# Reading a minibinder interface on an ACT domain protein

The surface covered by the binder is made mostly of beta strands, where aromatic and aliphatic side chains lie among charged ones. It belongs to an ACT domain-containing protein from the Terrabacteria group, and the sequence shown may be just one domain. The 65-residue minibinder lays its first two helices against these strands. All structures and binding outcomes here are computed predictions, not measurements.

Target: MNVKQLSVFIENKAGRMSEITEALGAAGVNIRGFSVSDTADYGIVRLIVDDPVKGHAVLSDAGFTVKESEVICLDLPDRPGGLAGVLKIVSDAGVNIEYVYSLISTYVVINVADIDRAVSLLKDQPVVLVSQEEIAGI

Starting binder: MHPIAQFIKELFELYEVAERIEAKITIAERLLENVEFAKGFRLSEEDKRMLREIERIVEEFLRRQ

The predicted pose of the binder on its target:
């Protein structure tokens, strides 16, 4: 299954990140990685979790606005230049990367406009695609 | 896509799924702020088209509130 990202709108950021992490932890949901895109007063938290269905429900029930989307997760060589090499393969395959962030382990997430097309272009490339099931089982 | 356009796109996706009216109004207001801010950048025609459509949708929503 393709990897699910939870995007969460946050406002008045003092303590809101702590609320998100506490709610997920209390529900037994592990955060595998995150990224924050923000201004001074508000922003968007992007989350990869082991159980995105449960994570989504928990955060929605806590009053957060949450959007699910699909992203691509790649496993990198753990060496100098590993990320650069993988990103070059992705770009040369014709996949336009909208944003990138790291997870735990050697995993990286990329966001693309057309997930099915990107997966099709990458499946025959020398890169390692990581599934949501693999994310869940770390 | 320019980073400001990407941020606006993601914020609009949150607007689309917002169920509580207060949250939807807040996100809509933030969208208009960011669309105005984005006019200060040199954007592709594709990015500009997306931002104009978002602006139109959000302005109409806010007028009804």
């Amino acid at each position: 299954m393709n990897v699910k990202q939870l995007s969460v709108f946050i406002e008045n950021k003092a303590g809101r990140m702590s609320e998100i992490t506490e709610a997920l932890g209390a529900a037994g949901v592990n955060i595998r990685g995150f990224s924050v895109s923000d201004t001074a007063d508000y922003g968007i938290v992007r989350l990869i979790v082991d159980d995105p269905v449960k994570g989504h429900a928990v955060l929605s029930d806590a009053g957060f606005t949450v959007k699910e989307s699909e992203v691509i997760c790649l496993d990198l060589p753990d060496r100098p230049g590993g990320l650069a090499g993988v990103l070059k393969i992705v770009s040369d395959a014709g996949v336009n990367i909208e944003y990138v962030y790291s997870l735990i382990s050697t995993y990286v997430v990329i966001n693309v406009a057309d997930i099915d097309r990107a997966v099709s272009l990458l499946k025959d490339q020398p890169v390692v695609l990581v599934s949501q099931e693999e994310i869940a089982g770390i | 896509m320019h980073p400001i356009a990407q941020f606006i796109k993601e914020l609009f996706e949150l607007y689309e799924v917002a169920e509580r009216i207060e949250a939807k109004i807040t996100i809509a207001e933030r969208l208009l702020e960011n669309v105005e801010f984005a006019k200060g950048f040199r954007l592709s025609e594709e990015d500009k088209r997306m931002l104009r459509e978002i602006e139109r949708i959000v302005e109409e929503f806010l007028r009804r509130q």

Each mutant is built on the best design so far, called the baseline, and compared with it. Mutations always refer to the binder.

## Around target Tyr42 and Thr65

F7Y adds a hydroxyl to Phe7 in helix 1, which rests against target Ser37, Tyr42 and Ile44. The mutant is predicted to bind far worse. Tyrosine keeps those neighbors, but binder Glu10 loses its packing against target Tyr99. The site may have no room or bonding partner for the hydroxyl.

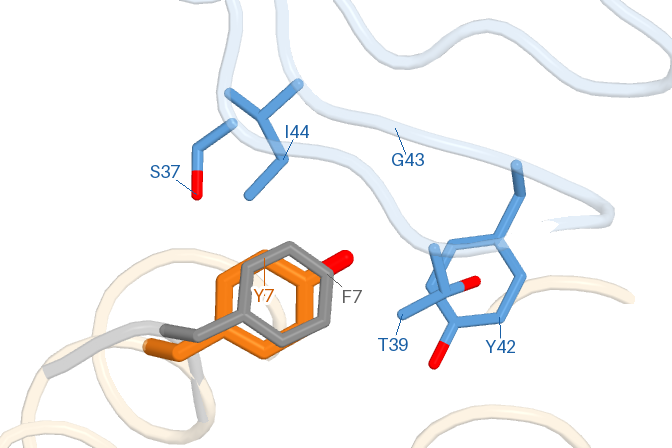
F7Y near target Ser37, Tyr42 and Ile44, with the old side chain gray, the new one orange and target residues blue. Only one of the repeated predictions is pictured each time, with dashes for its possible hydrogen bonds; only those that persist from model to model count as bonds in the text.

E33F puts an aromatic ring in place of Glu33, a helix 2 residue that grazes target Tyr42. Predicted affinity decreases sharply. The model cannot place this mutant reliably, so its contacts offer no explanation.

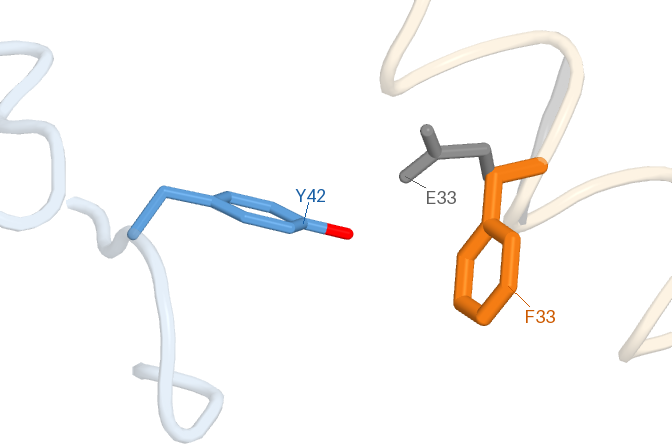
E33F beside target Tyr42.

Binder Ala18, in a loop, makes only marginal contact with target Thr65. Replacing it, in A18H, is predicted to be highly damaging. Again no reliable bound arrangement emerges, though one possibility is that this turn has little space for a ring.

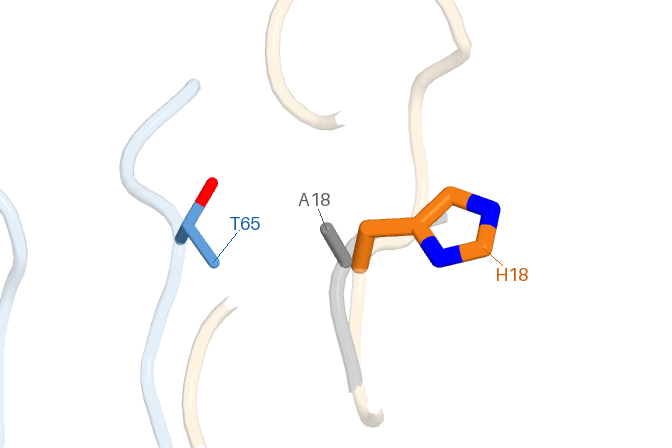
A18H beside target Thr65.

## A binder loop and the side facing target Lys67

F41E exchanges a hydrophobic loop residue, which has no lasting target contact, for a charged one. The predicted effect is positive, and the mutant becomes the baseline. Glutamate makes no lasting contact either, so any benefit is presumably indirect, perhaps through the loop's conformation.

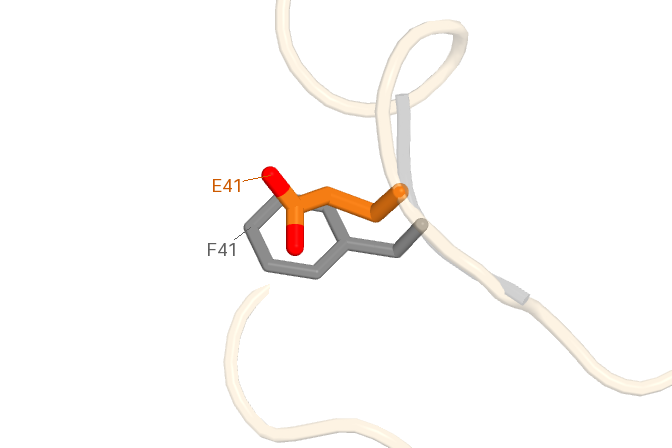
F41E, with no target residue close enough to draw.

V17E places an acid in helix 1 where valine leans against target Lys67. This mutant is expected to be a much weaker binder. Glutamate still touches the lysine but forms no salt bridge. It may give up a nonpolar fit against the lysine's hydrocarbon stem and gain nothing in return.

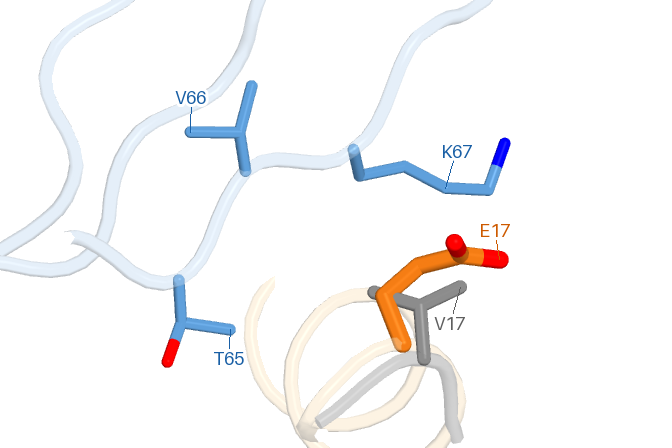
V17E with target Thr65, Val66 and Lys67.

One helical turn away, binder Glu13 also lies against target Lys67. With E13Y, predicted affinity decreases. Tyrosine preserves the contact, so the cost may come from losing a loose attraction between opposite charges.

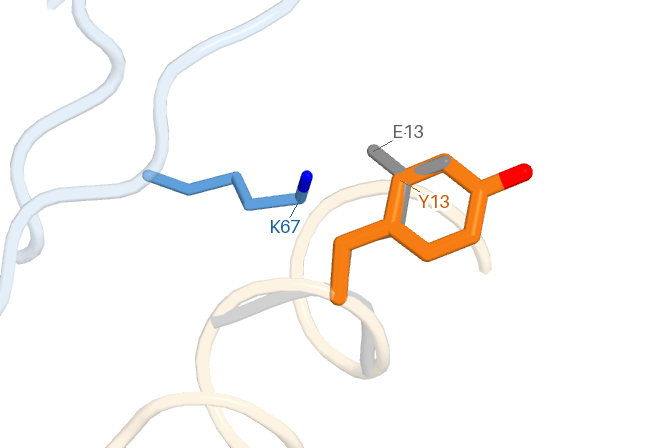
E13Y beside target Lys67.

## Beside target Tyr42 and Tyr99

E33N substitutes a shorter, neutral side chain for the glutamate at the fringe of target Tyr42. It is predicted to bind worse. Asparagine has no persistent target contact. Taken with E33F, this suggests that glutamate's reach or charge matters despite its faint contact.

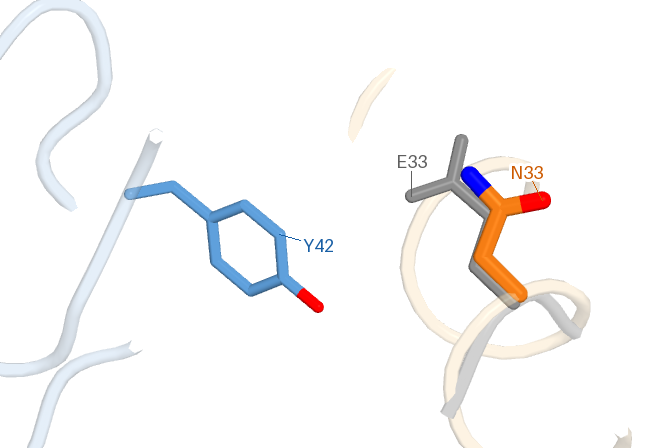
E33N near target Tyr42.

Q6L makes a helix 1 position nonpolar where glutamine touches target Glu98 and Tyr99. The mutation is predicted to be tolerated, with essentially no change, and is not carried forward. Leucine retains only the Glu98 contact, so the glutamine's contact with Tyr99 probably contributes little.

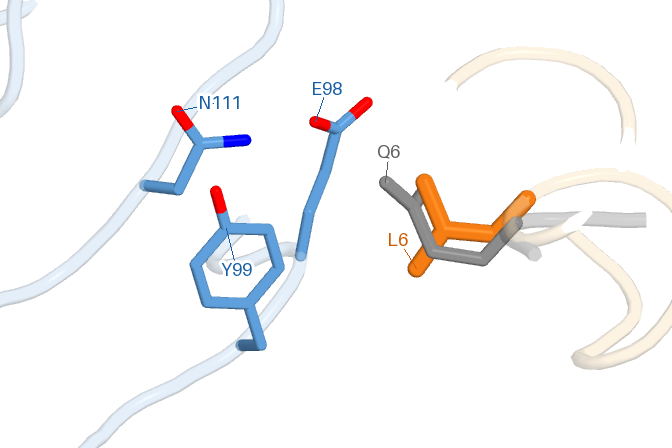
Q6L with target Glu98, Tyr99 and Asn111.

F7Y is now made in the baseline carrying F41E, where Phe7 still meets target Ser37, Tyr42 and Ile44. The predicted effect is strongly negative. Tyrosine keeps the same partners, and this time binder Arg30 loses its salt bridge to target Glu11. Different contacts fail in the two backgrounds, which suggests that the hydroxyl unsettles the overall fit.

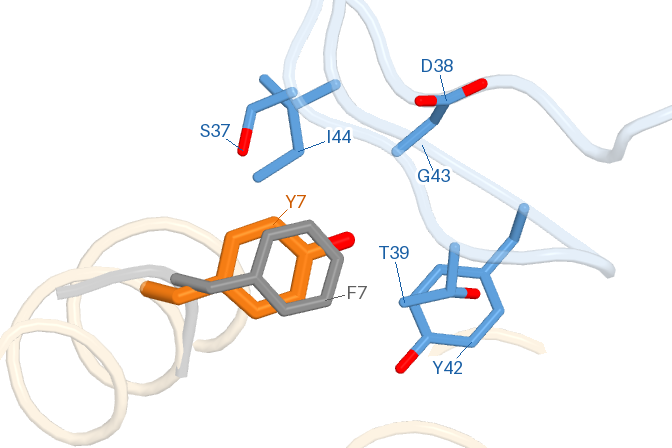
F7Y among target Ser37, Asp38, Thr39, Tyr42, Gly43 and Ile44.

## Helix 2 and the loop leading into it

N34Q lengthens by one methylene a binder side chain that hydrogen-bonds to target Tyr42. Predicted affinity increases, and N34Q joins F41E in the baseline. Glutamine keeps the bond and also lies against the tyrosine. That target residue gains a hydrogen bond with binder Glu33 and a backbone hydrogen bond with binder Arg30. The extra reach seems to let helix 2 settle more snugly.

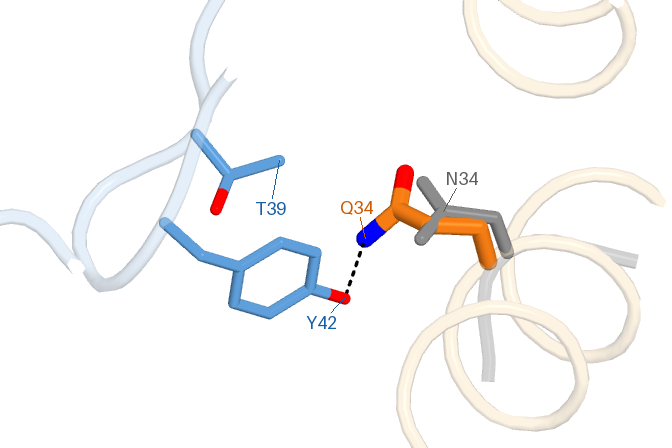
N34Q with target Thr39 and Tyr42.

R30W replaces the arginine that forms a salt bridge with target Glu11 and both touches and hydrogen-bonds to target Tyr42. A weaker binder is expected. Tryptophan contacts target Asp41 and Tyr42 but makes neither polar interaction, and binder Glu33 loses its hydrogen bond too. Helix 1 gains some contacts, including a hydrogen bond from Glu10 to target Tyr99, but these apparently cannot compensate.

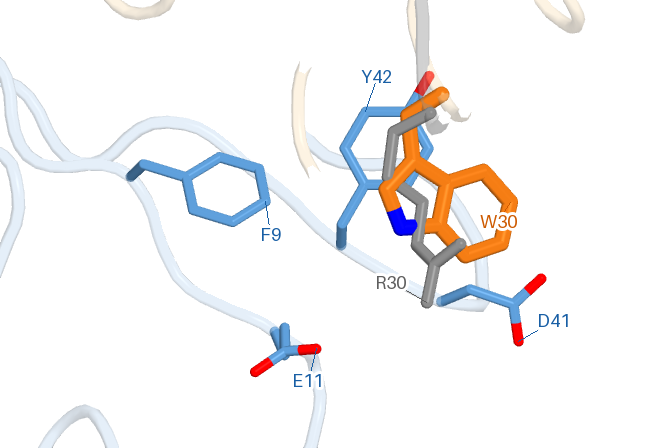
R30W with target Phe9, Glu11, Asp41 and Tyr42.

A18Y brings a large aromatic side chain to the loop position that just brushes target Thr65. The mutation is predicted to be damaging. Tyrosine does settle against Thr65, but binder Leu14 loses target Thr65 and Val66 while gaining Val8, and binder Thr26 loses target Phe9. As with histidine, bulk here may displace the neighbors.

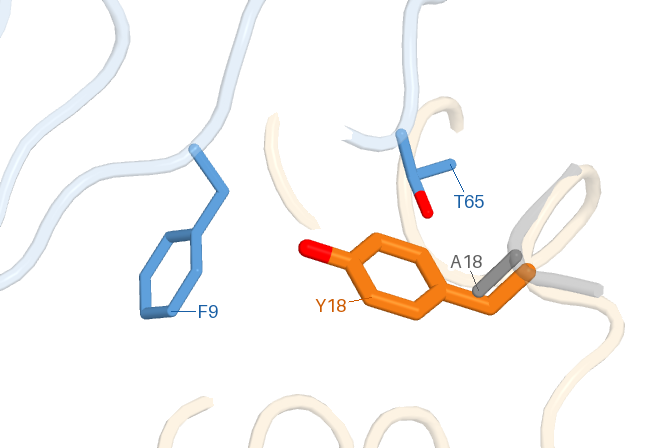
A18Y with target Phe9 and Thr65.

L31A trims a helix 2 leucine that has no regular contact with the target. This is predicted to be advantageous, and the mutation enters the baseline. Alanine stays clear of the target too, so contacts do not explain the gain. Its high helix propensity or a shift in internal packing might contribute.

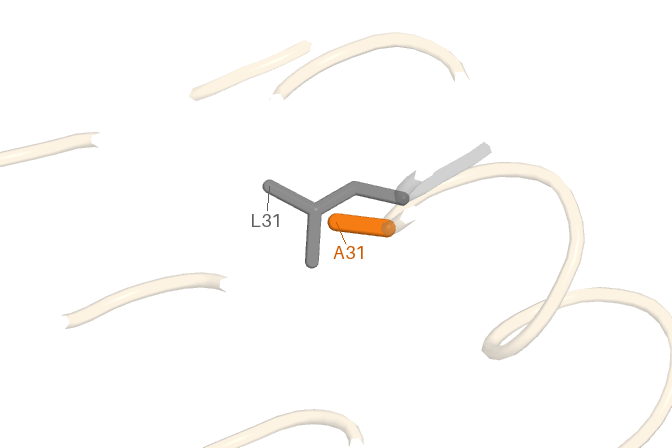
L31A, with no target residue near enough to show.

## The strands under helix 1 and their Tyr42 edge

Binder Glu10 forms a salt bridge with target Arg46, and E10W swaps it for a large uncharged ring system. Predicted affinity decreases steeply. Tryptophan touches target Ser37, Ile44, Arg46 and Tyr99, but the salt bridge is gone, and binder Gln6, Phe7 and Leu14 each lose contact with a former partner. A broader footprint seems a poor substitute for a matched charge.

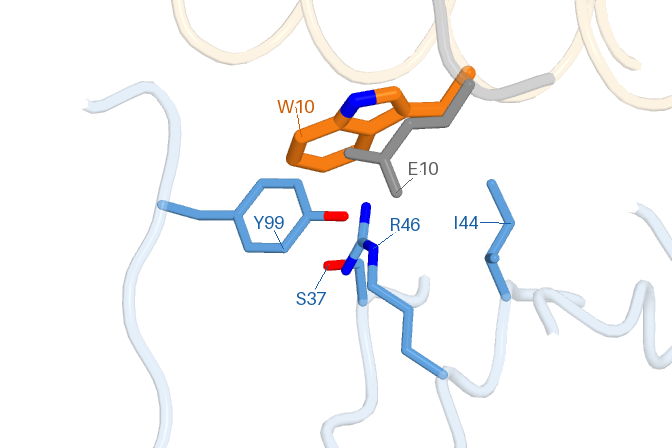
E10W with target Ser37, Ile44, Arg46 and Tyr99.

L14E introduces a charge where leucine nestles among target Phe9, Ile44, Thr65, Val66 and Lys67. The mutant is predicted to bind far worse. No dependable model of the complex results. Burying a carboxylate in this largely nonpolar patch would probably be costly, even with a lysine nearby.

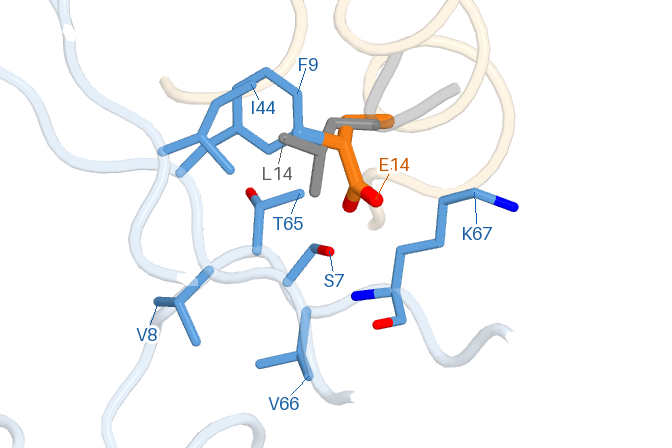
L14E with target Phe9, Ile44, Thr65, Val66 and Lys67.

In the current baseline, binder Phe7 spans target Ser37, Asp38, Thr39, Tyr42, Gly43 and Ile44. F7M replaces its ring with a flexible nonpolar chain, and the predicted effect is negative. Methionine reaches only Ser37 and Asp38. Binder Leu11 picks up target Tyr42, while binder Glu33 loses its bond to it. Together with F7Y, this points to a site suited to a flat ring without a polar tip.

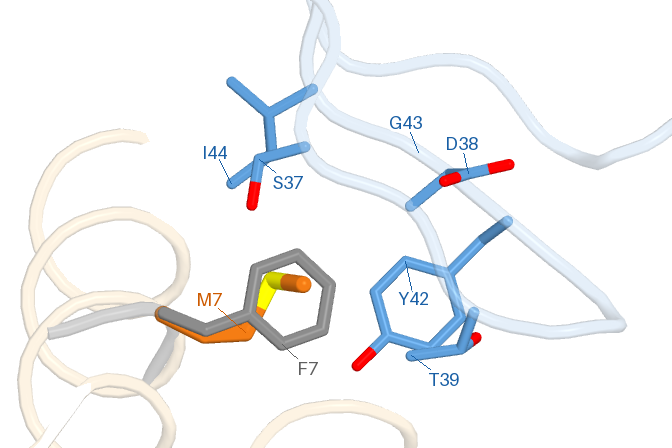
F7M among target Ser37, Asp38, Thr39, Tyr42, Gly43 and Ile44.

Q34E turns the amide that touches and hydrogen-bonds to target Tyr42 into an acid of similar size. This mutant is expected to be a weaker binder. Glutamate keeps both interactions, and binder Leu11 gains contact with Tyr42. However, binder Glu33 loses its hydrogen bond, and binder Phe7 loses target Asp38 and Gly43. Repulsion between the adjacent glutamates is a plausible cause, so position 34 appears to need neutrality as well as length.

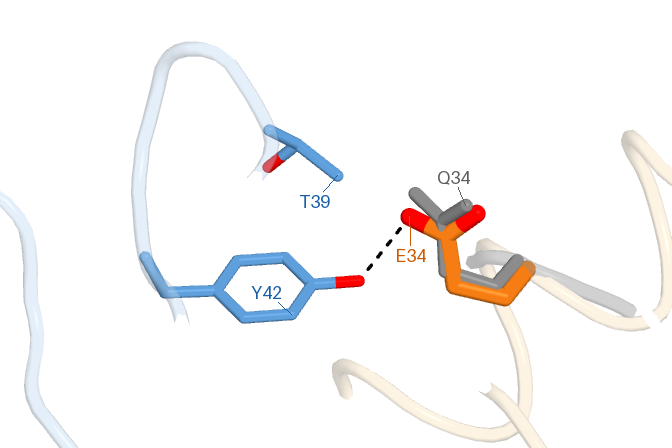
Q34E with target Thr39 and Tyr42.

## The complete interface

The best design carries L31A, N34Q and F41E. It is predicted to bind far better than the starting binder, and its interface is modeled with confidence.

Final binder: MHPIAQFIKELFELYEVAERIEAKITIAERALEQVEFAKGERLSEEDKRMLREIERIVEEFLRRQ

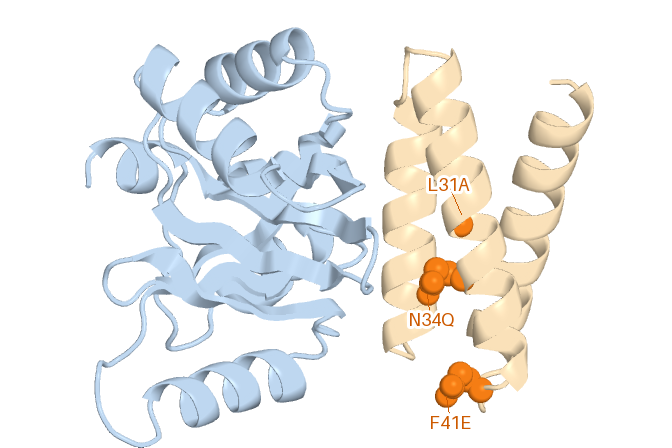
The final complex, with the target pale blue, the binder pale orange and side chains that differ from the start as orange spheres.

The predictions favor a nonpolar center on helix 1: phenylalanine at binder position 7 across target Ser37 to Thr39 and Tyr42 to Ile44, leucine at 14 against target Phe9 and Ile44, and valine at 17 against target Lys67. Binder Leu11, Thr26 and Ile27 also cover target Phe9, though they are untested.

Around this center, the models prefer matched charges: binder Glu10 with target Arg46, binder Arg30 with target Glu11 and, more loosely, binder Glu13 near target Lys67. The salt bridge from binder Lys9 to target Glu98 is present but untested. Target Tyr42 is best served by glutamate at binder position 33 and neutral glutamine at 34. Position 6 accepts leucine, while Ala31 and Glu41 are favored without direct target contact.

The predictions argue against a hydroxyl or a flexible chain at binder position 7, acids at 14, 17 and 34, a ring at 18, a shorter amide at 33, and aromatic replacements for the charged residues at 10, 13, 30 and 33.